# Changing a nanobody against a helicase-associated domain, round by round

Target, a helicase-associated domain-containing protein from *Nakamurella alba*: MVKGEQTLDGDDARWSLHLEAVAEHVARTGRLPSMAKGVDPQERSLGYWINNQRRAHSIGLLHPHRVRRLNAAVPIWYDRFMHRGPRARG

Starting binder, a nanobody: QVQLVESGGGSVQAGGSLRLSCAASGRTSSIYRIAWFRQAPGKERENVAVIFWRLGFTYYAESVKGRFTISRDNAKNTVYLQMNSLKPEDTAVYYCAAALPSLRPSLRESSYDYWGQGTQVTVSS

Predicted structure:
Amino acid sequence: MVKGEQTLDGDDARWSLHLEAVAEHVARTGRLPSMAKGVDPQERSLGYWINNQRRAHSIGLLHPHRVRRLNAAVPIWYDRFMHRGPRARG
Amino acid sequence: QVQLVESGGGSVQAGGSLRLSCAASGRTSSIYRIAWFRQAPGKERENVAVIFWRLGFTYYAESVKGRFTISRDNAKNTVYLQMNSLKPEDTAVYYCAAALPSLRPSLRESSYDYWGQGTQVTVSS
């Protein structure tokens, strides 16, 4: 459940609009928005946005409160197996 | 298929308070955001406050921070704008607006799909 309402600054409000749009896309399609050429330009823009969040998180630059909000609103947003290099197997 | 009805407008002296209500009906389960906008004579309509319905966050324009509070009562499908420390420059028609899901994230009025007819707020010196 969502905690009590918290006030956002302008940057977080704009960030939250993108989060909302990605969450809706995932709710409708079951998948993250695509960055692929040939998809609707607005979907592709959201695809770039979510990819930027994933990249920022993978290198430790995404604020923890944004990680928590992504986890809550878009549970599939981050794949721990992002292929940035060889990964050890179990 | 969402109807919004504002109420609570009126006249008040500077420094006073008013509470606006926005009653939502129809297919309200689709609403992602509700916002208050205002338009003074001869000016463009401007965003005043937003409540992110699904996310549970709020946003305020700089001109009203600390004075205005947006809130909701889920049982009544109603959003409120508590306006304190009112100033003559707050005089405007206030509109409630609802946004459905969109791939075009924006705080601008063009991202809102349903609008009430507005309620007048007049703040006199």

Every structure and every verdict on binding below was computed, the verdicts from predicted interfaces, and none was measured. Residues are numbered sequentially along each chain shown.

**Round 1.** The mutations were Y to R at position 32 in CDR1 and Y to D at position 59 in CDR2. In the starting binder, Y32 lay against target E20 and E24, and Y59 against D9, G10 and A13. The double mutant outperformed its parent in silico and became the working design. R32 now formed a salt bridge with E24, while D59 hydrogen-bonded to the backbone of A13. A positive side chain facing an acidic one probably helped, but the two mutations came together and cannot be credited separately.

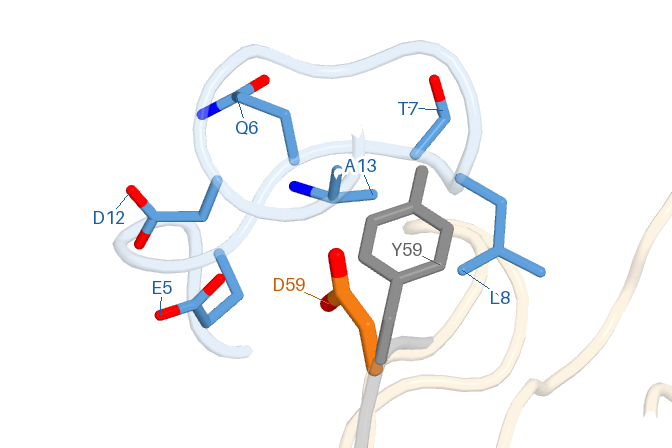
Y to D at position 59, with the old binder laid onto the new pose: old side chain gray, new one orange, and target residues, including L8, D12 and A13, blue. Only one of the repeated predictions is pictured each time, with dashes for its possible hydrogen bonds; some don't hold up in repeat predictions, and the text doesn't count them.

**Round 2.** F to L at position 52 in CDR2 was joined by S to D at position 106 in CDR3. F52 had packed against target S16, L17 and E20; S106 only grazed L17. The predicted effect was neutral, so the working design stood. L52 kept all three of F52's contacts, and D106 remained marginal. R33 lost its salt bridge with E20, while the backbones of W53 and R54 gained hydrogen bonds to that residue. Those exchanges may have balanced out.

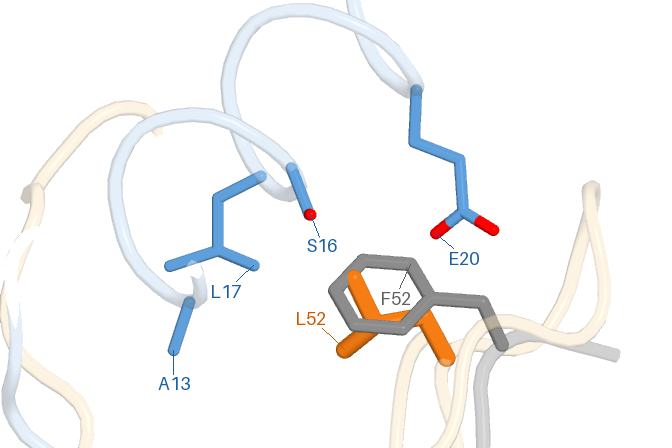
F to L at position 52, near target residues A13, S16, L17 and E20.

**Round 3.** Four mutations were combined: V to A at 50, L to K at 55 and F to E at 57, all in CDR2, and L to T at 103 in CDR3. On the target, V50 had touched L8, L55 had covered L19 and E20, F57 had rested on S16 and R69, and L103 had met Q42. The variant was expected to bind about as well as its parent, and was not carried forward. E57 gained a salt bridge with R69 and a hydrogen bond to S16, but A50 lost touch with the target. Charge gained may have offset greasy contact lost.

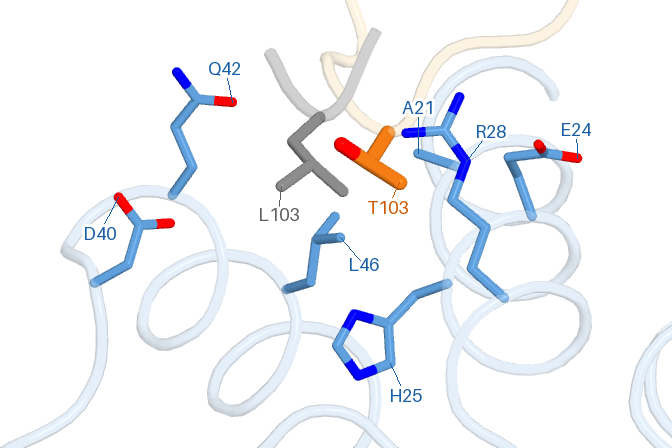
L to T at position 103, with target residues including E24, H25, R28 and Q42.

**Round 4.** The next set was R to Q at 33, R to N at 54, F to Y at 57 and L to Q at 107. R33 had packed on L17 and E20 and paired its charge with E20; R54 sat at the edge of E24; F57 met S16 and R69; L107 in CDR3 covered A13 and L17. This variant was predicted to bind far more weakly, and the working design was kept. The model gave no reliable placement, so there were no new contacts to read. Losing the charge at 33 and the greasy side chain at 107 may both have hurt, but the set cannot be untangled.

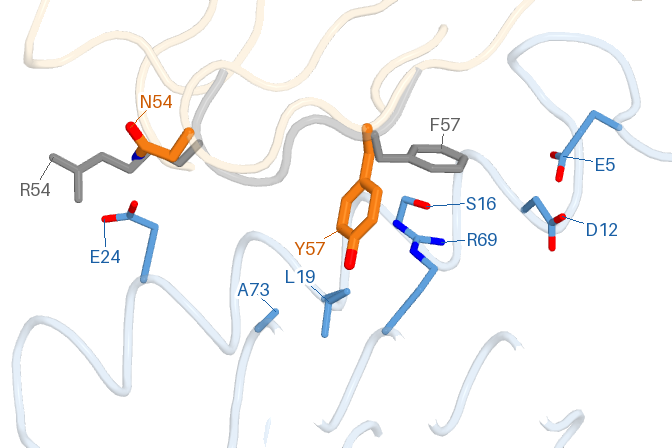
F to Y at position 57 and R to N at position 54, laid onto the earlier design's pose, near target residues including S16, E24 and R69.

**Round 5.** F to L at position 52 returned, now with D to E at position 59. F52 packed on S16, L17 and E20, and D59 hydrogen-bonded to the backbone of A13. In silico the pair neither outperformed nor underperformed the working design, which stayed as it was. L52 held S16 and L17, but E59 only skimmed L8, D12 and A13. R33 again lost E20, as the backbone of R54 gained a hydrogen bond to it. The contacts offer no clearer explanation than a trade.

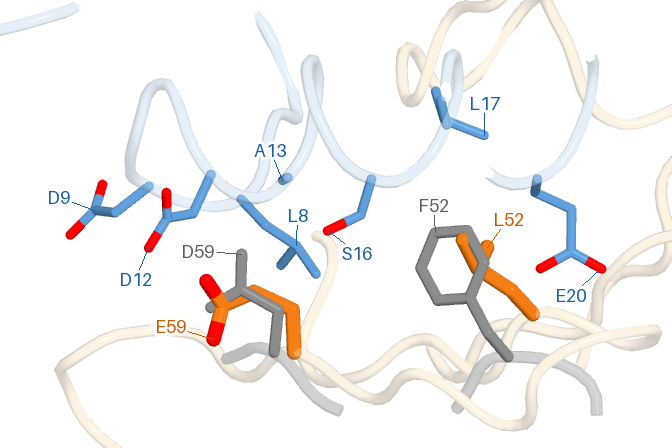
F to L at position 52 and D to E at position 59, with target residues including D12, A13, S16 and L17.

**Round 6.** Here R became K at 33, L became Y at 55, D became N at 59 and L became F at 107. The old residues touched, in order, L17 and E20; L19 and E20; A13; and A13 with L17. The predicted effect was strongly negative, and none of the four was kept. With no trustworthy pose, the cause stayed open. K33 preserved the positive charge, so loss of charge at that position cannot be the explanation here.

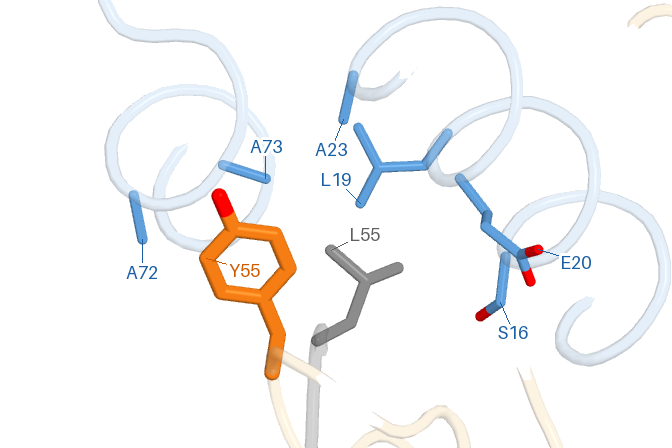
L to Y at position 55, laid onto the earlier design's pose, near target residues including S16, L19 and E20.

**Round 7.** The mutations were R to K at 32, F to R at 52, F to L at 57 and L to V at 107. R32 had bridged to E24, F52 had packed on S16, L17 and E20, F57 on S16 and R69, and L107 on A13 and L17. This version was expected to be a much weaker binder, so the working design remained. The binder could not be placed with confidence. Putting a charge where F52 met L17 is one plausible culprit among four.

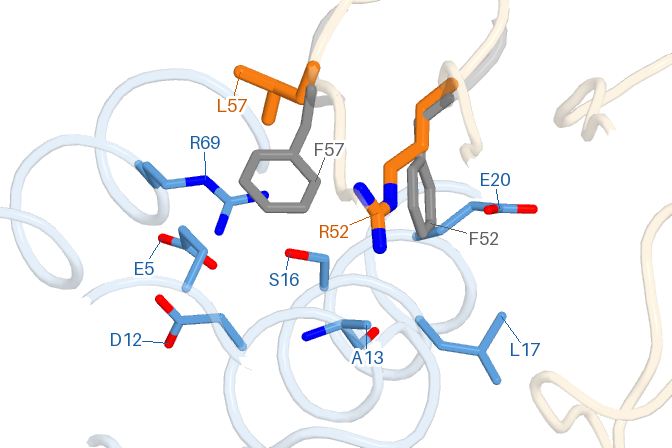
F to R at position 52 and F to L at position 57, laid onto the earlier design's pose, with target residues including S16, L17, E20 and R69.

**Round 8.** A single mutation followed, P to S at position 105 in CDR3, where P105 packed on target L17. It underperformed badly in silico and was dropped. No dependable pose emerged. Serine is smaller and more polar than proline, so it probably offered L17 a poorer surface.

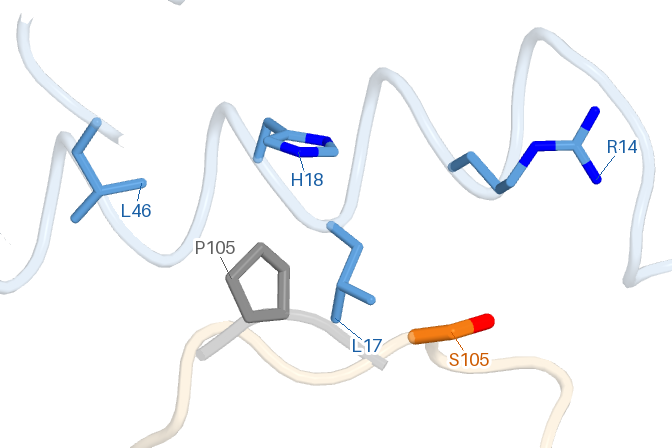
P to S at position 105, laid onto the earlier design's pose, with target residues R14, L17, H18 and L46.

**Round 9.** L to N at position 55 was paired with S to Y at position 106. L55 had lain against L19 and E20, while S106 scarcely met L17. The pair was predicted to bind far more weakly, and the working design was unchanged. Its placement was too uncertain to interpret. Polar N55 may have suited L19 poorly, though bulky Y106 could equally be to blame.

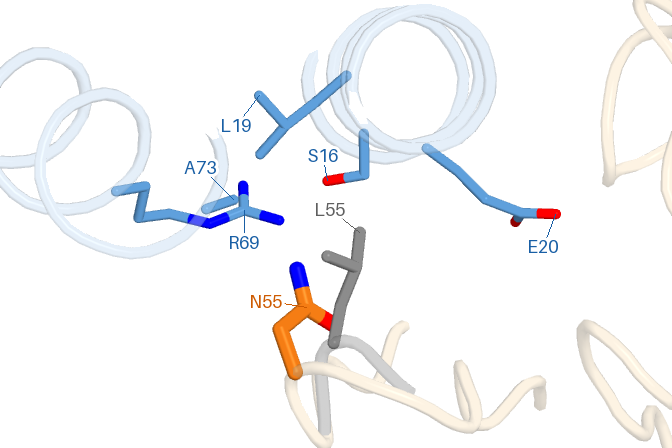
L to N at position 55, laid onto the earlier design's pose, near target residues including S16, L19 and E20.

**Round 10.** Four positions changed: R to N at 33, F to D at 57, P to A at 105 and L to R at 107. They had contacted L17 and E20; S16 and R69; L17; and A13 with L17. The outcome was a large predicted loss, and nothing was carried forward. Again there was no firm pose. N33 gave up the charge facing E20 and R107 put one where leucine had met A13 and L17, either of which could have contributed.

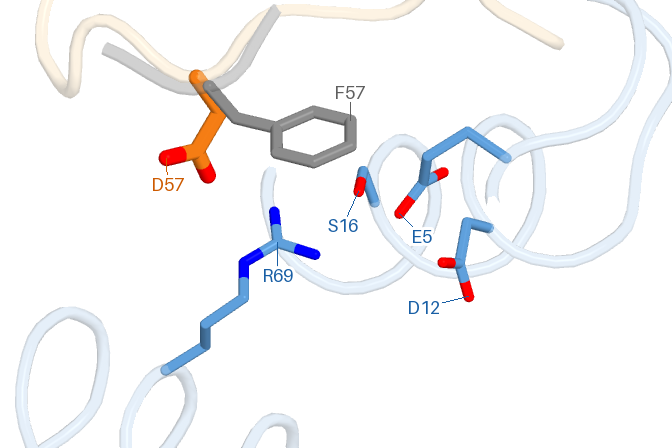
F to D at position 57, laid onto the earlier design's pose, with target residues E5, D12, S16 and R69.

**Round 11.** V to W at position 50 was tested alone; V50 packed on target L8. It was expected to be a far weaker binder, and V50 was retained. The modelled complex was not reliable. Tryptophan is much larger than valine, so crowding is a reasonable inference.

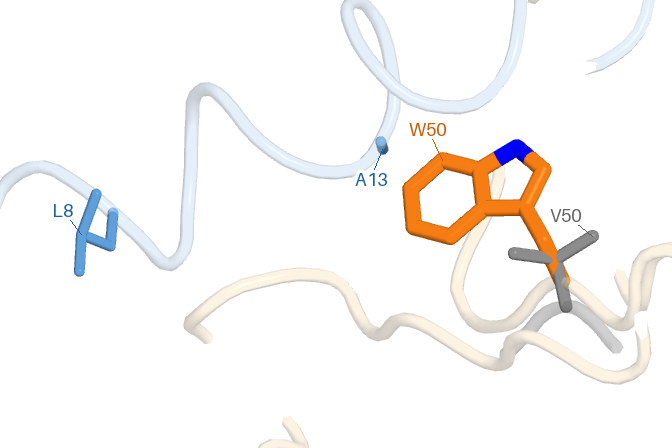
V to W at position 50, near target residues L8 and A13.

**Round 12.** F to G at position 57 stripped away the side chain that had packed on S16 and R69. The prediction barely moved, and F57 stayed in the working design. G57 hardly met either residue, but L55 gained contact with A73 and a backbone hydrogen bond to R69. The aromatic ring was apparently not essential here.

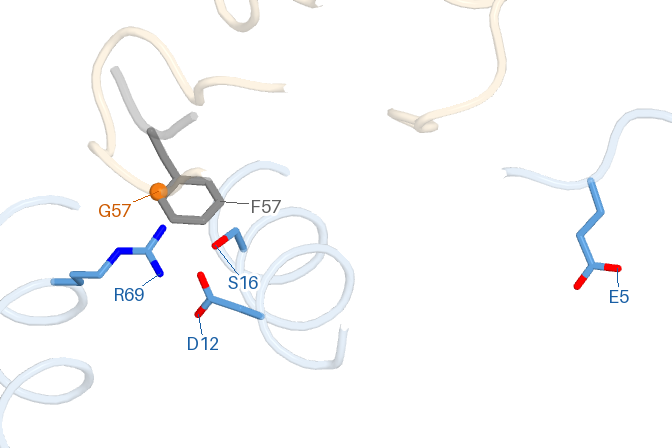
F to G at position 57, with target residues E5, D12, S16 and R69.

**Round 13.** The mutations were F to D at 57, D to Y at 59, L to S at 103 and P to R at 105. The old residues touched S16 and R69; A13; Q42; and L17. The variant outperformed its parent by a wide margin in silico, and all four were carried forward. D57 formed a salt bridge with R69, Y59 hydrogen-bonded to S16 and to the backbone of D12, and R105 bridged to E20 and E24 while still packing on L17. S103 had no steady contact. The new charge pairs probably helped, though the shares are unknown.

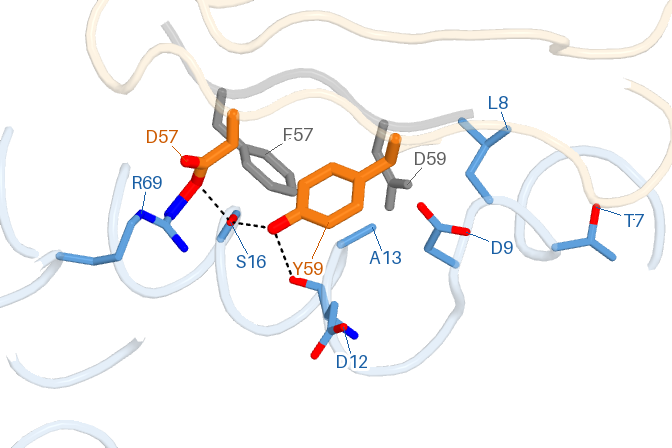
D to Y at position 59 and F to D at position 57, with target residues including D12, A13, S16 and R69.

**Round 14.** R to P at position 105 reversed one of those mutations, removing a side chain that packed on L17 and A21 and bridged to E20 and E24. It was predicted to bind far more weakly, so R105 stayed. P105 still reached L17, and also H18, but both salt bridges were gone. Their loss is the likeliest reason, although the pose shifted too.

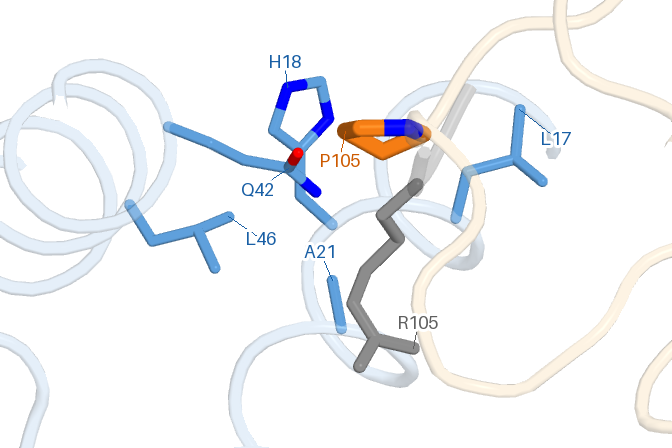
R to P at position 105, with the old binder laid onto the new pose, near target residues including L17, H18 and A21.

**Round 15.** L to F at position 107 replaced a side chain packed on A13 and L17. The predicted effect was negligible, and L107 was kept. F107 held both contacts and added L8, but R105 lost its salt bridges with E20 and E24. Extra greasy contact may have compensated for the lost charge pairs.

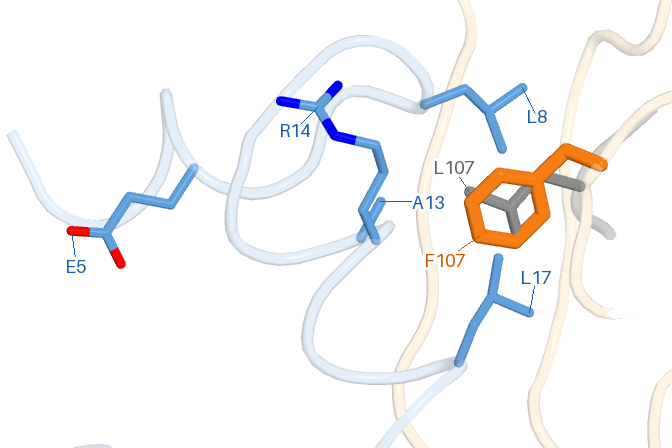
L to F at position 107, with target residues including L8, A13 and L17.

**Round 16.** T to K at position 58 in CDR2 changed a residue with no steady contact. The mutant was expected to be a stronger binder and became the working design. Yet K58 itself only brushed Q6. Nearby, Y59 gained contacts with Q6 and T7, while L107 lost A13. These small shifts do not clearly explain the gain.

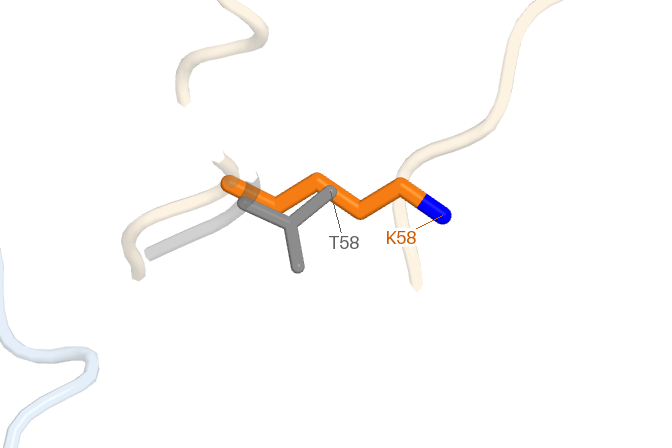
T to K at position 58, with no target residue close enough to be drawn.

**Round 17.** R to G at 32, D to R at 57, K to T at 58 and R to P at 105 were made together. R32 had bridged to E24, D57 to R69, and R105 to E20 and E24; K58 was marginal. The variant underperformed in silico, and the working design held. R57 found D12 but sat near the like-charged R69, and G32 and P105 offered no charge to the glutamates. Weaker charge matching is a fair inference for the set as a whole.

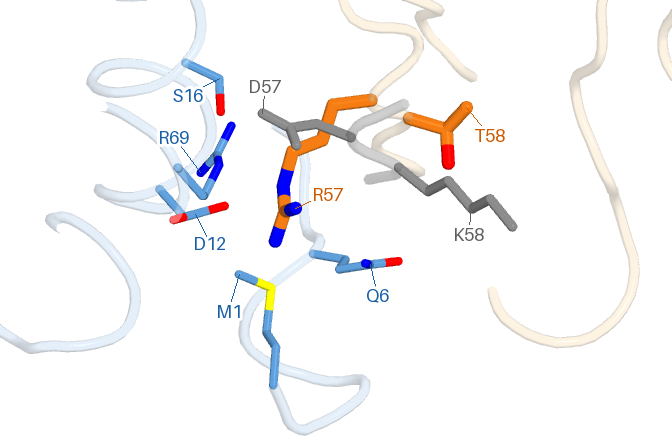
D to R at position 57 and K to T at position 58, with target residues including Q6, D12, S16 and R69.

**Round 18.** Y to M at position 59 replaced a residue that packed on Q6, T7, L8, D12, A13 and S16 and hydrogen-bonded to S16 and the backbone of D12. It was predicted to bind more weakly, and Y59 was retained. M59 kept only L8 and A13. Methionine lacks tyrosine's hydroxyl, so the lost hydrogen bonds probably mattered.

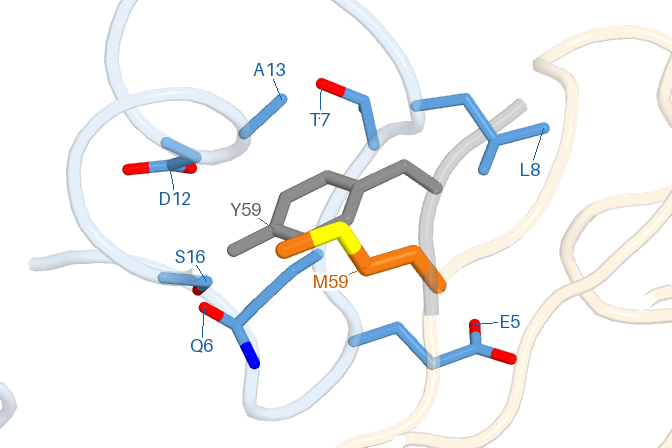
Y to M at position 59, with target residues including L8, D12, A13 and S16.

The overall best was the design from round 16, predicted to bind far more tightly than the starting binder. It differs from the start by R32, D57, K58, S103 and R105; Y59 is the original residue restored.

Final design: QVQLVESGGGSVQAGGSLRLSCAASGRTSSIRRIAWFRQAPGKERENVAVIFWRLGDKYYAESVKGRFTISRDNAKNTVYLQMNSLKPEDTAVYYCAAALPSSRRSLRESSYDYWGQGTQVTVSS

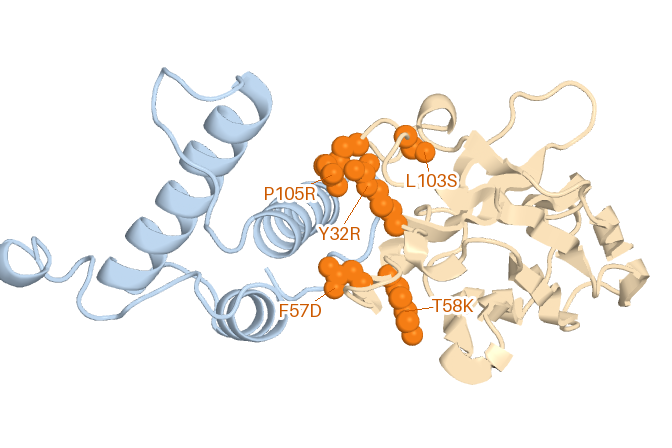
The whole final complex, target pale blue and binder pale orange, with the side chains that differ from the start as orange spheres.

**What this target wants from a binder.** The predictions favor positive charge facing target E20 and E24. The clearest case is R105, whose removal alone was costly; R32 and R33 fit the same pattern, but were never tested alone. Near S16 and R69, position 57 tolerated glycine, and aspartate belonged to the best design, though it also appeared in a failed set; arginine there is best avoided. Position 59 favors tyrosine over methionine in the later design, for its hydrogen bonds as well as its packing. Around L8, L17 and L19, the predictions favor greasy side chains of suitable size: V50 rather than tryptophan, F or L at 52, and L or F at 107 in the later design. L55 looks worth keeping, though its replacements were always tested in company. K58 is favored for reasons the contacts do not reveal, and the value of S103 remains unisolated.